# Nanobody substitutions against a DUF2188 domain-containing protein

The target is a DUF2188 domain-containing protein from Streptomycetaceae.

Target sequence: MATQNYYAAVHVRTASGDLATIYHDTSGPVGMPASQVRAAAEKAALRQIPDGTIEGSRVSTDGKHH

Starting nanobody, numbered sequentially along its chain: EVQLLESGGGEVQPGGSLRLSCAASGFTFSDYYMSWYRQAPGKQREWVSIILRSGTTHYAESVKGRFTISRDNAKNTLYLQMSSLRAEDTAVYYCARITRRKGDYFTDPPGPYWGQGTLVTVKP

Backbone model:
């Protein structure tokens, strides 16, 4: 089964009002929908900052966190 | 120039302890959230712990109760105290500066700055 790296950046508003950018690298089958990768990354970001609020996210396959 | 230098890795027996350090330079250390990540052979890099500017800490479930993140802003140093180590903790551990944006500031696309890593090996 062919796999591919996915690179996500998630913007989390912390309780103090700061905006953190949390990076999440993952591997999965080629052709995973971007929405699925973002959802997993957003969940992972909230584990890091549990009282945070997601304000956006991006995903790529080219090694850049757009 | 931003630099992060991890140290303190080595070989330990199961149940043992190590303290990792990350010396930071080239930025105002106290202004940033800092994290530890790790990457085991053949696996993707995974998050271990984060410490916020306030000193508030959070941990991955797999290390909660065994690892303690801390920082010394006067020494520009991040620490990870690891105890009750297990074989599955074997990995290269990376110190990371977490990019933040506040108000008009936007620091993407430079992602987190990573150190070169320090290897922790827990013998079977």
């Amino acid at each position: 089964m062919a796999t591919q790296n996915y690179y996500a950046a998630v913007h989390v508003r912390t309780a103090s009002g700061d905006l953190a950018t949390i990076y999440h690298d993952t591997s999965g089958p080629v052709g995973m929908p971007a929405s699925q990768v973002r959802a997993a990354a957003e969940k992972a970001a909230l584990r890091q900052i549990p009282d945070g609020t997601i304000e956006g996210s991006r995903v790529s396959t080219d090694g850049k966190h757009h | 120039e931003v630099q992060l230098l991890e140290s303190g890795g080595g070989e330990v027996q199961p149940g043992g302890s190590l303290r990792l350090s990350c010396a930071a330079s080239g930025f105002t250390f106290s202004d940033y959230y800092m994290s530890w990540y790790r990457q085991a052979p053949g696996k993707q890099r995974e998050w271990v712990s984060i410490i916020l500017r306030s000193g508030t800490t959070h941990y991955a479930e797999s290390v909660k109760g065994r690892f303690t993140i801390s920082r010394d802003n006067a020494k520009n140093t991040l620490y990870l105290q690891m105890s009750s180590l297990r074989a599955e903790d074997t990995a290269v551990y990376y110190c990371a500066r977490i990019t933040r944006r506040k108000g008009d500031y936007f620091t993407d696309p430079p992602g987190p700055y990573w150190g070169q890593g320090t290897l922790v090996t827990v013998k079977p």

All structures and binding effects described here are computed, and none has been measured.

## Trial 1: R100V/R101T

What happens when two neighboring CDR3 arginines become valine and threonine? R100V/R101T is predicted to improve binding greatly and becomes the reference, the design that further trials build on and are compared with.

Binder position 100 trades a salt bridge with target D18 for packing against it, while position 101 keeps its backbone hydrogen bond with target L19. Binder I98 also gains contact with target I22. Both new side chains are beta-branched and favor an extended backbone, which may suit pairing with this target strand. Neither can be credited alone.

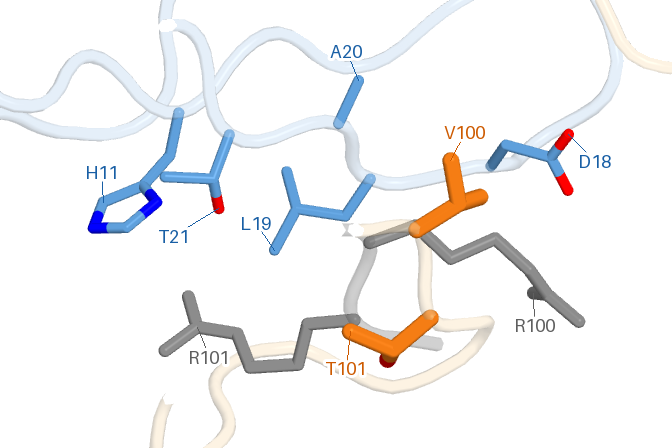
R100V/R101T beside target H11, D18, L19, A20 and T21, with old side chains gray, new ones orange and target residues blue. In every panel, a dashed line is a polar contact in that particular model; some don't hold up in repeat predictions, and the text doesn't count them.

## Trial 2: V100A

Does alanine differ from valine at binder position 100? V100A scores level with the reference, so valine stays.

The smaller side chain rests against target A20 instead of target D18, and several contacts elsewhere come and go. Beta-branching therefore seems unnecessary at this position.

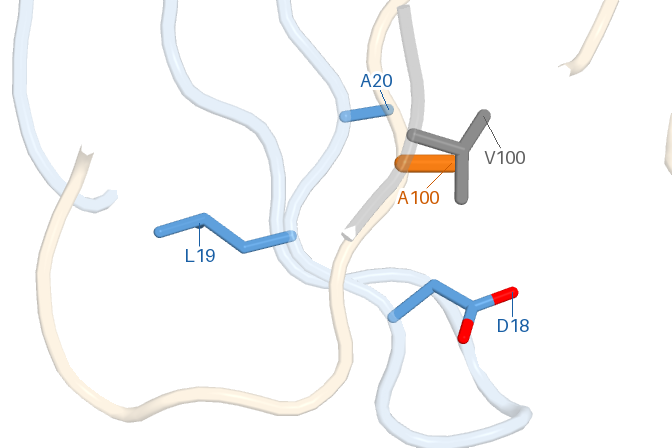
V100A with target D18, L19 and A20.

## Trial 3: H58S/T101M

How does a serine in CDR2 combine with a methionine in CDR3? H58S/T101M is predicted to impair binding and is dropped.

Binder H58 lies against target Q48 and P50. Serine adds a hydrogen bond to the backbone of the former but no longer reaches the latter. Binder M101 preserves the backbone bond with target L19. Either the lost ring or the lost branching could be responsible.

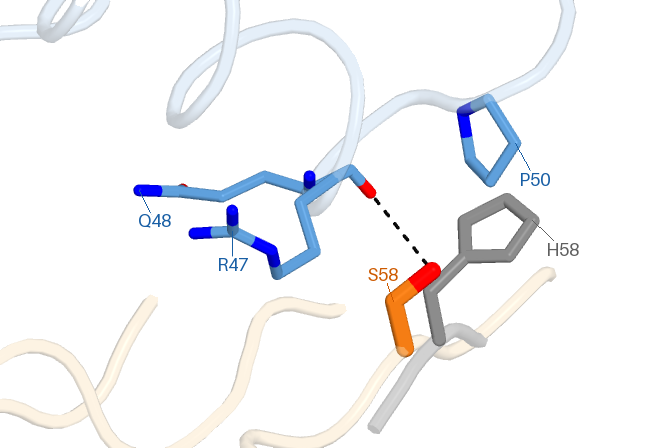
H58S with target R47, Q48 and P50.

## Trial 4: G103R

What if a CDR3 glycine becomes arginine? G103R leaves predicted binding about the same and is not adopted.

The glycine's backbone hydrogen bond to target R13 disappears, and arginine only grazes target L19. New packing between binder T101 and that leucine may offset the loss.

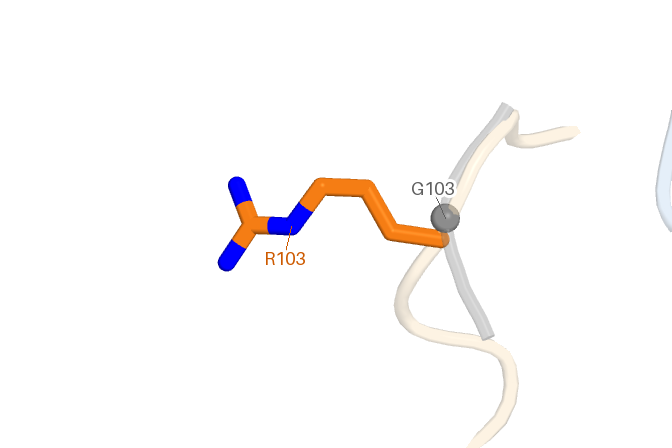
G103R, with no target residue near enough to be drawn.

## Trial 5: R53H/Y113F

What follows from histidine at binder position 53 and phenylalanine at 113? R53H/Y113F scores below the reference, which stands.

In CDR2, a salt bridge to target D18 becomes a hydrogen bond. In CDR3, packing against target Y23 is lost. Histidine is shorter than arginine and mostly uncharged, so it may be a poorer partner for aspartate, though this pair cannot establish that.

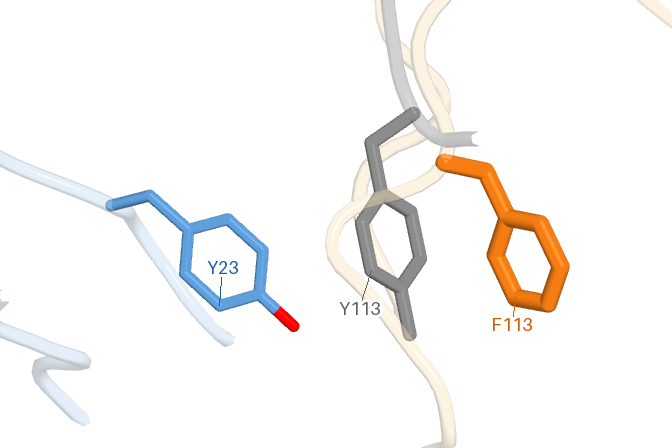
Y113F with target Y23.

## Trial 6: T101Y/D108R

How does CDR3 respond to an added aromatic ring and a reversed charge? T101Y/D108R is computed to be unfavorable and is set aside.

Binder Y101 retains the backbone bond with target L19. Replacing binder D108, however, removes a hydrogen bond to target Y23 and a salt bridge with target R58. Arginine would tend to repel that positive partner, a plausible cause, although the tyrosine may contribute.

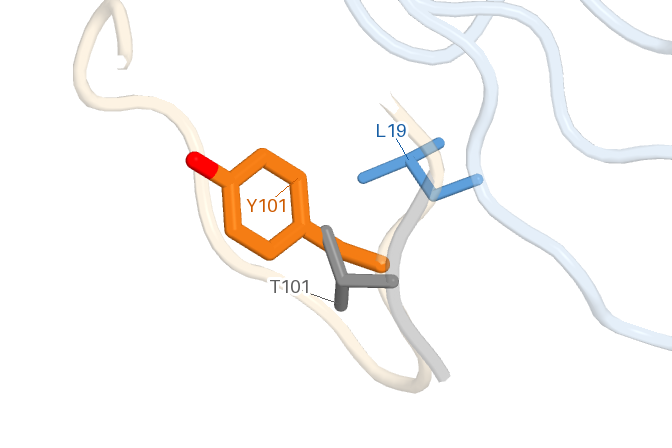
T101Y with target L19.

## Trial 7: K102I/Y105S

What do isoleucine and serine do in the middle of CDR3? K102I/Y105S is predicted to diminish binding, so the reference is unchanged.

Binder K102 packs against target D18 and forms a salt bridge with it, whereas binder Y105 only brushes target L19 and E55. Neither replacement holds a lasting contact. The lost charge pair is the likelier explanation, but it is not tested alone.

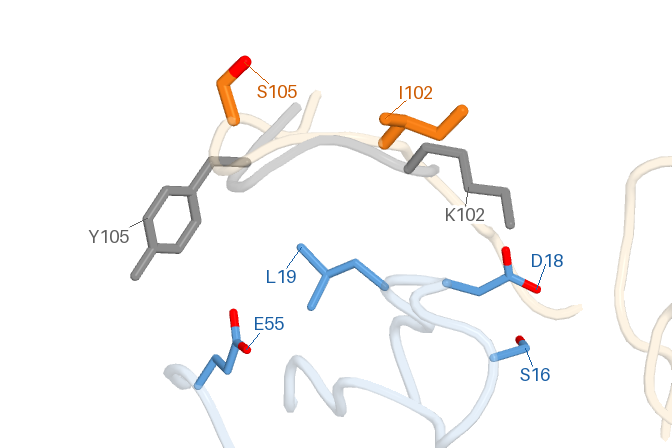
K102I/Y105S with target S16, D18, L19 and E55.

## Trial 8: H58I

How does isoleucine compare with histidine at binder position 58? H58I scores below the reference, and histidine remains.

Isoleucine keeps contact with target P50 but loses target Q48, the reverse of serine in trial 3. Binder I98 also loses its packing against target I22. The flat histidine ring may suit this site because it spans both of its target neighbors.

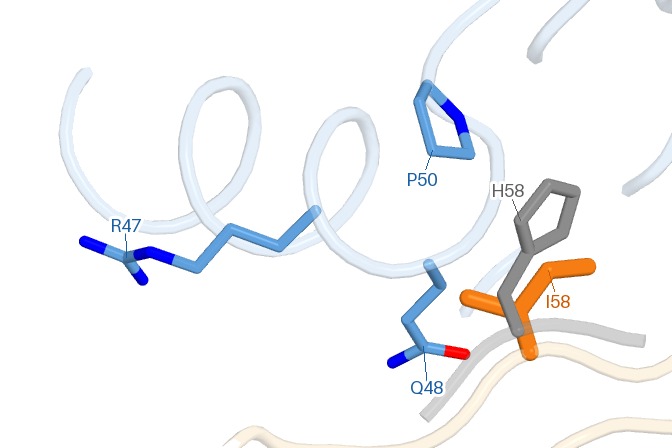
H58I with target R47, Q48 and P50.

## Trial 9: Y113L

What does leucine do at the end of CDR3? Y113L is computed to be roughly neutral and is not carried forward.

Contact with target Y23 is lost, while binder F106 gains packing against target L19. The tyrosine appears dispensable, which points tentatively to R53H as the costly substitution in trial 5.

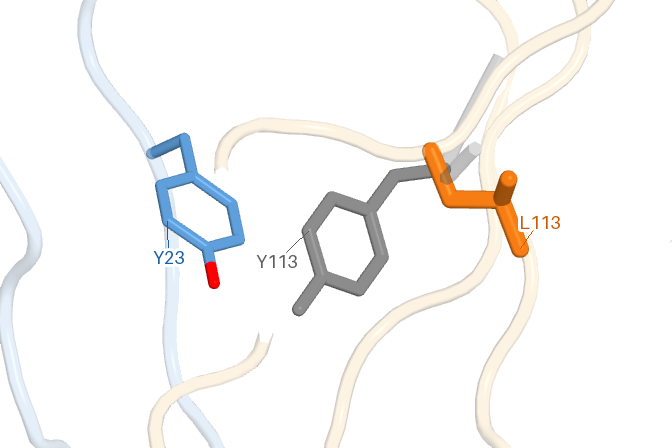
Y113L with target Y23.

## Trial 10: Y33R/Y113K

What if two binder tyrosines become positively charged residues? Y33R/Y113K is predicted to impair binding severely and is discarded.

In the reference, Y33 in CDR1 hydrogen-bonds to target T14 and D18 and packs against both, along with target A20 and I49. Binder Y113 touches target Y23. The variant cannot be placed reliably on the target, so its contacts are unknown, but the extensive role of binder Y33 makes its loss the main suspect.

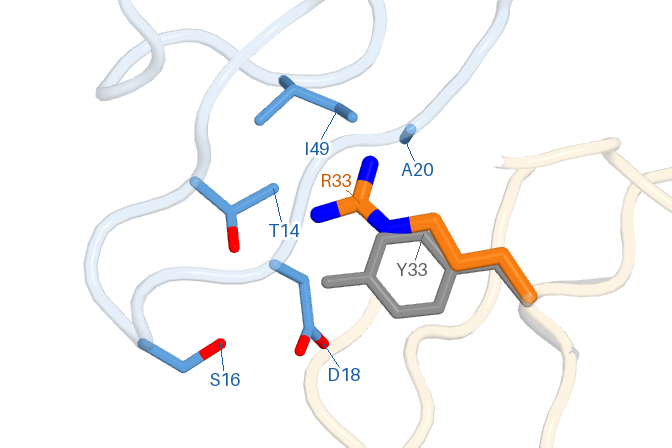
Y33R, with the variant overlaid on the reference pose, near target T14, S16, D18, A20 and I49.

## Trial 11: I98T

Does polarity matter at binder position 98? I98T is computed to be unfavorable, so isoleucine is kept.

This CDR3 isoleucine packs against target I22, while the smaller, more polar threonine only skims target T21 and I22. Both side chains are beta-branched, so the difference probably lies in hydrophobic bulk.

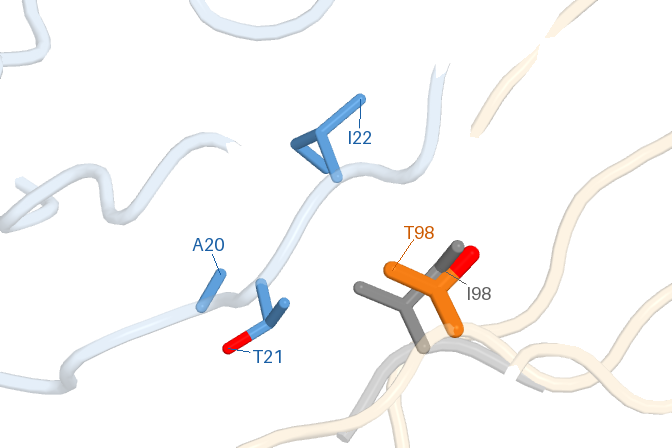
I98T with target A20, T21 and I22.

## Trial 12: I50N/I98K

How do asparagine and lysine fare in place of two binder isoleucines? I50N/I98K scores far below the reference and is dropped.

Beforehand, I50 in CDR2 rests on target Q48, and I98 in CDR3 on target I22. No dependable arrangement emerges for the variant. Burying polar or charged groups at these packing sites is probably costly, though the share of each is unknown.

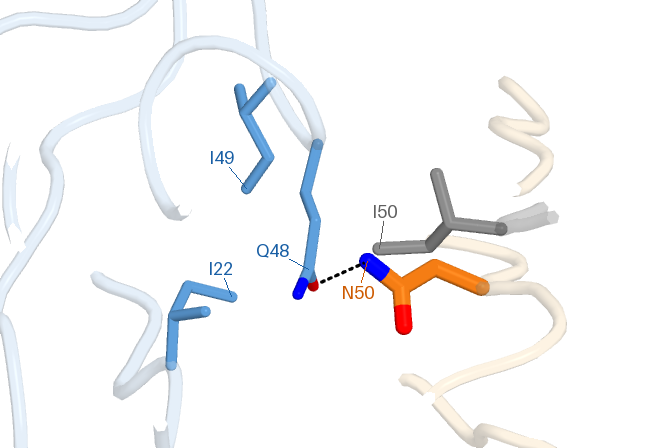
I50N with target I22, Q48 and I49.

## Trial 13: Y33R/T99A

What happens when arginine at binder position 33 accompanies alanine at 99? Y33R/T99A is predicted to diminish binding sharply, and the reference holds.

Again the modelled complex is too uncertain to interpret. Binder T99 pairs with target T21 through backbone atoms that alanine also has, so suspicion falls on the substitution shared with trial 10.

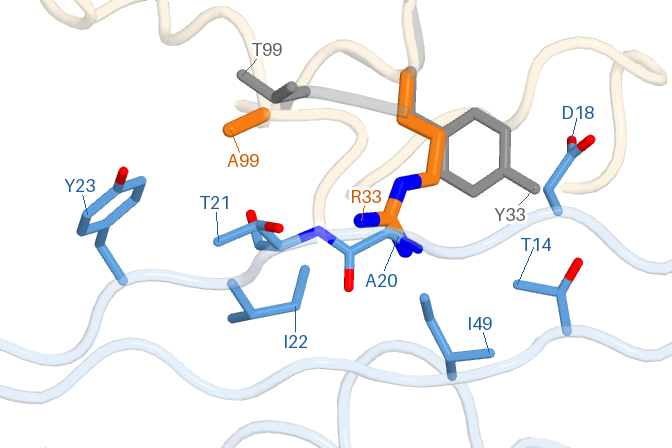
Y33R/T99A overlaid on the reference pose, with target T14, D18, A20, T21, I22, Y23 and I49.

## Trial 14: D104W

What does tryptophan do in place of a CDR3 aspartate? D104W scores about the same as the reference and is not kept.

A salt bridge with target R13 gives way to glancing contacts with target R13 and L19. That charge pair seems to offer little net benefit.

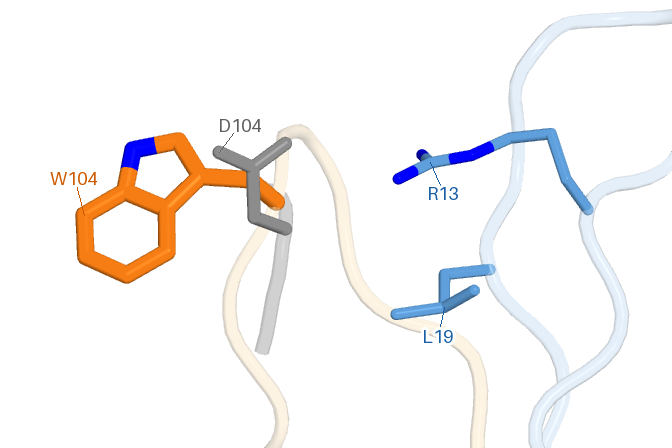
D104W with target R13 and L19.

## Trial 15: T99P

How does proline fare at binder position 99? T99P is predicted to boost binding and becomes the new reference.

The backbone hydrogen bond with target T21 survives, and the proline ring adds packing against target Y23. Binder T101 also settles against target L19. Proline cannot donate a backbone hydrogen bond, but its carbonyl can accept one. The gain may come from the added packing, a stiffer CDR3, or both.

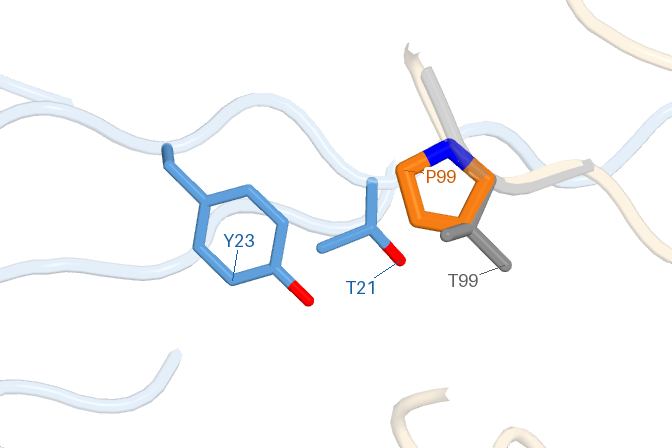
T99P with target T21 and Y23.

## Trial 16: D104N

Does removing the charge at binder position 104 make a difference? D104N has no clear predicted effect, so aspartate stays.

Aspartate forms a salt bridge with target R13 but also sits near the negative target E55. Asparagine hydrogen-bonds to the same arginine without that repulsion, so the loss and the relief may cancel.

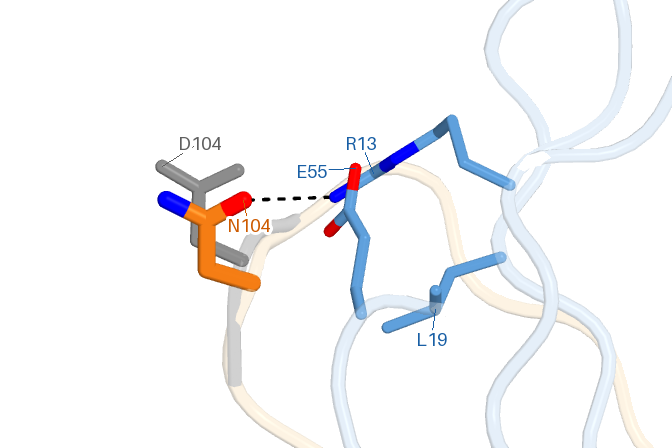
D104N with target R13, L19 and E55.

## Trial 17: P99T/F106V

What if threonine returns to binder position 99 while valine enters at 106? P99T/F106V scores on a par with the reference, which keeps its proline and phenylalanine.

Threonine retains the backbone bond with target T21 but loses target Y23, and valine gives up the phenylalanine's packing against target H11 and T21. Meanwhile, binder Y105 gains packing against target H11 and a hydrogen bond to target R58. This rearrangement may explain why undoing T99P has no evident cost here.

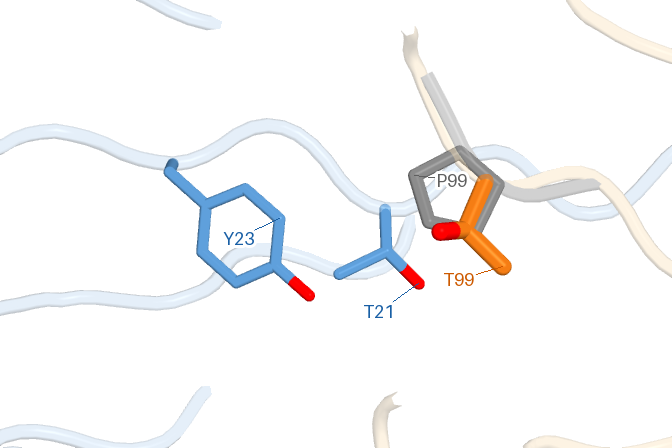
P99T with target T21 and Y23.

## Trial 18: Y33R

What does arginine at binder position 33 do by itself? Y33R is computed to be strongly unfavorable and is rejected.

As in trials 10 and 13, no trustworthy placement results, and here one substitution is enough. Although arginine could in principle pair with target D18, it probably cannot replace a ring that packs against target A20 and I49 while presenting a hydroxyl to target T14 and D18.

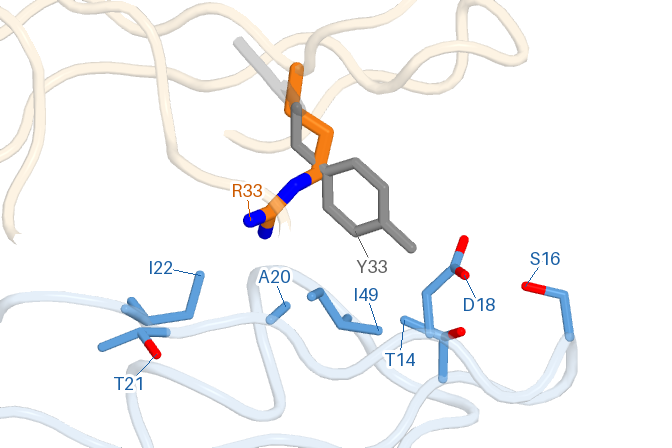
Y33R overlaid on the reference pose, with target T14, S16, D18, A20, T21, I22 and I49.

## The resulting design: T99P/R100V/R101T

The best design carries the substitutions from trials 1 and 15. It is predicted to bind far better than the starting nanobody, with moderate confidence in the modelled interface.

Final sequence: EVQLLESGGGEVQPGGSLRLSCAASGFTFSDYYMSWYRQAPGKQREWVSIILRSGTTHYAESVKGRFTISRDNAKNTLYLQMSSLRAEDTAVYYCARIPVTKGDYFTDPPGPYWGQGTLVTVKP

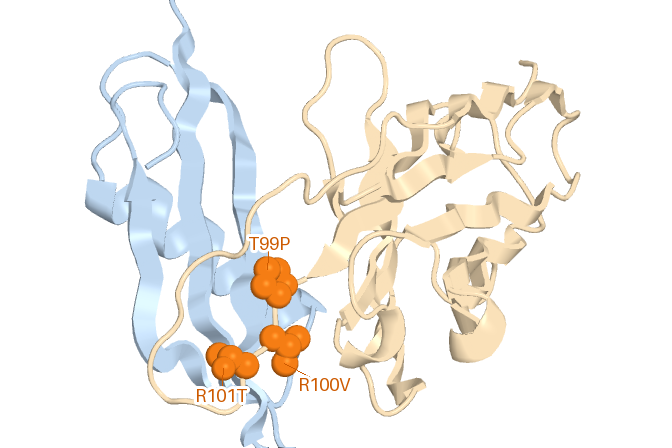
The whole complex, with the target pale blue, the binder pale orange and the T99P/R100V/R101T side chains as orange spheres.

## What this target wants from a binder

The predictions favor a CDR3 whose backbone pairs with target L19 and T21. Along that binder stretch, they prefer hydrophobic I98, proline at 99, and compact, uncharged residues over an arginine pair: valine or alanine at 100, with threonine at 101.

Outside CDR3, they favor the ring and hydroxyl of binder Y33, and binder H58 spanning target Q48 and P50. Paired substitutions suggest, less firmly, keeping binder I50 hydrophobic, binder R53 and K102 positive beside target D18, and binder D108 negative beside target R58. Framework residues Y37, Q44, R45 and W47 of the binder also contact the target but are untested.

Binder positions 103, 104 and 113 tolerate the single substitutions tried. The predictions argue most strongly against arginine at 33 and the I50N/I98K combination, and they also disfavor threonine at 98 and isoleucine at 58.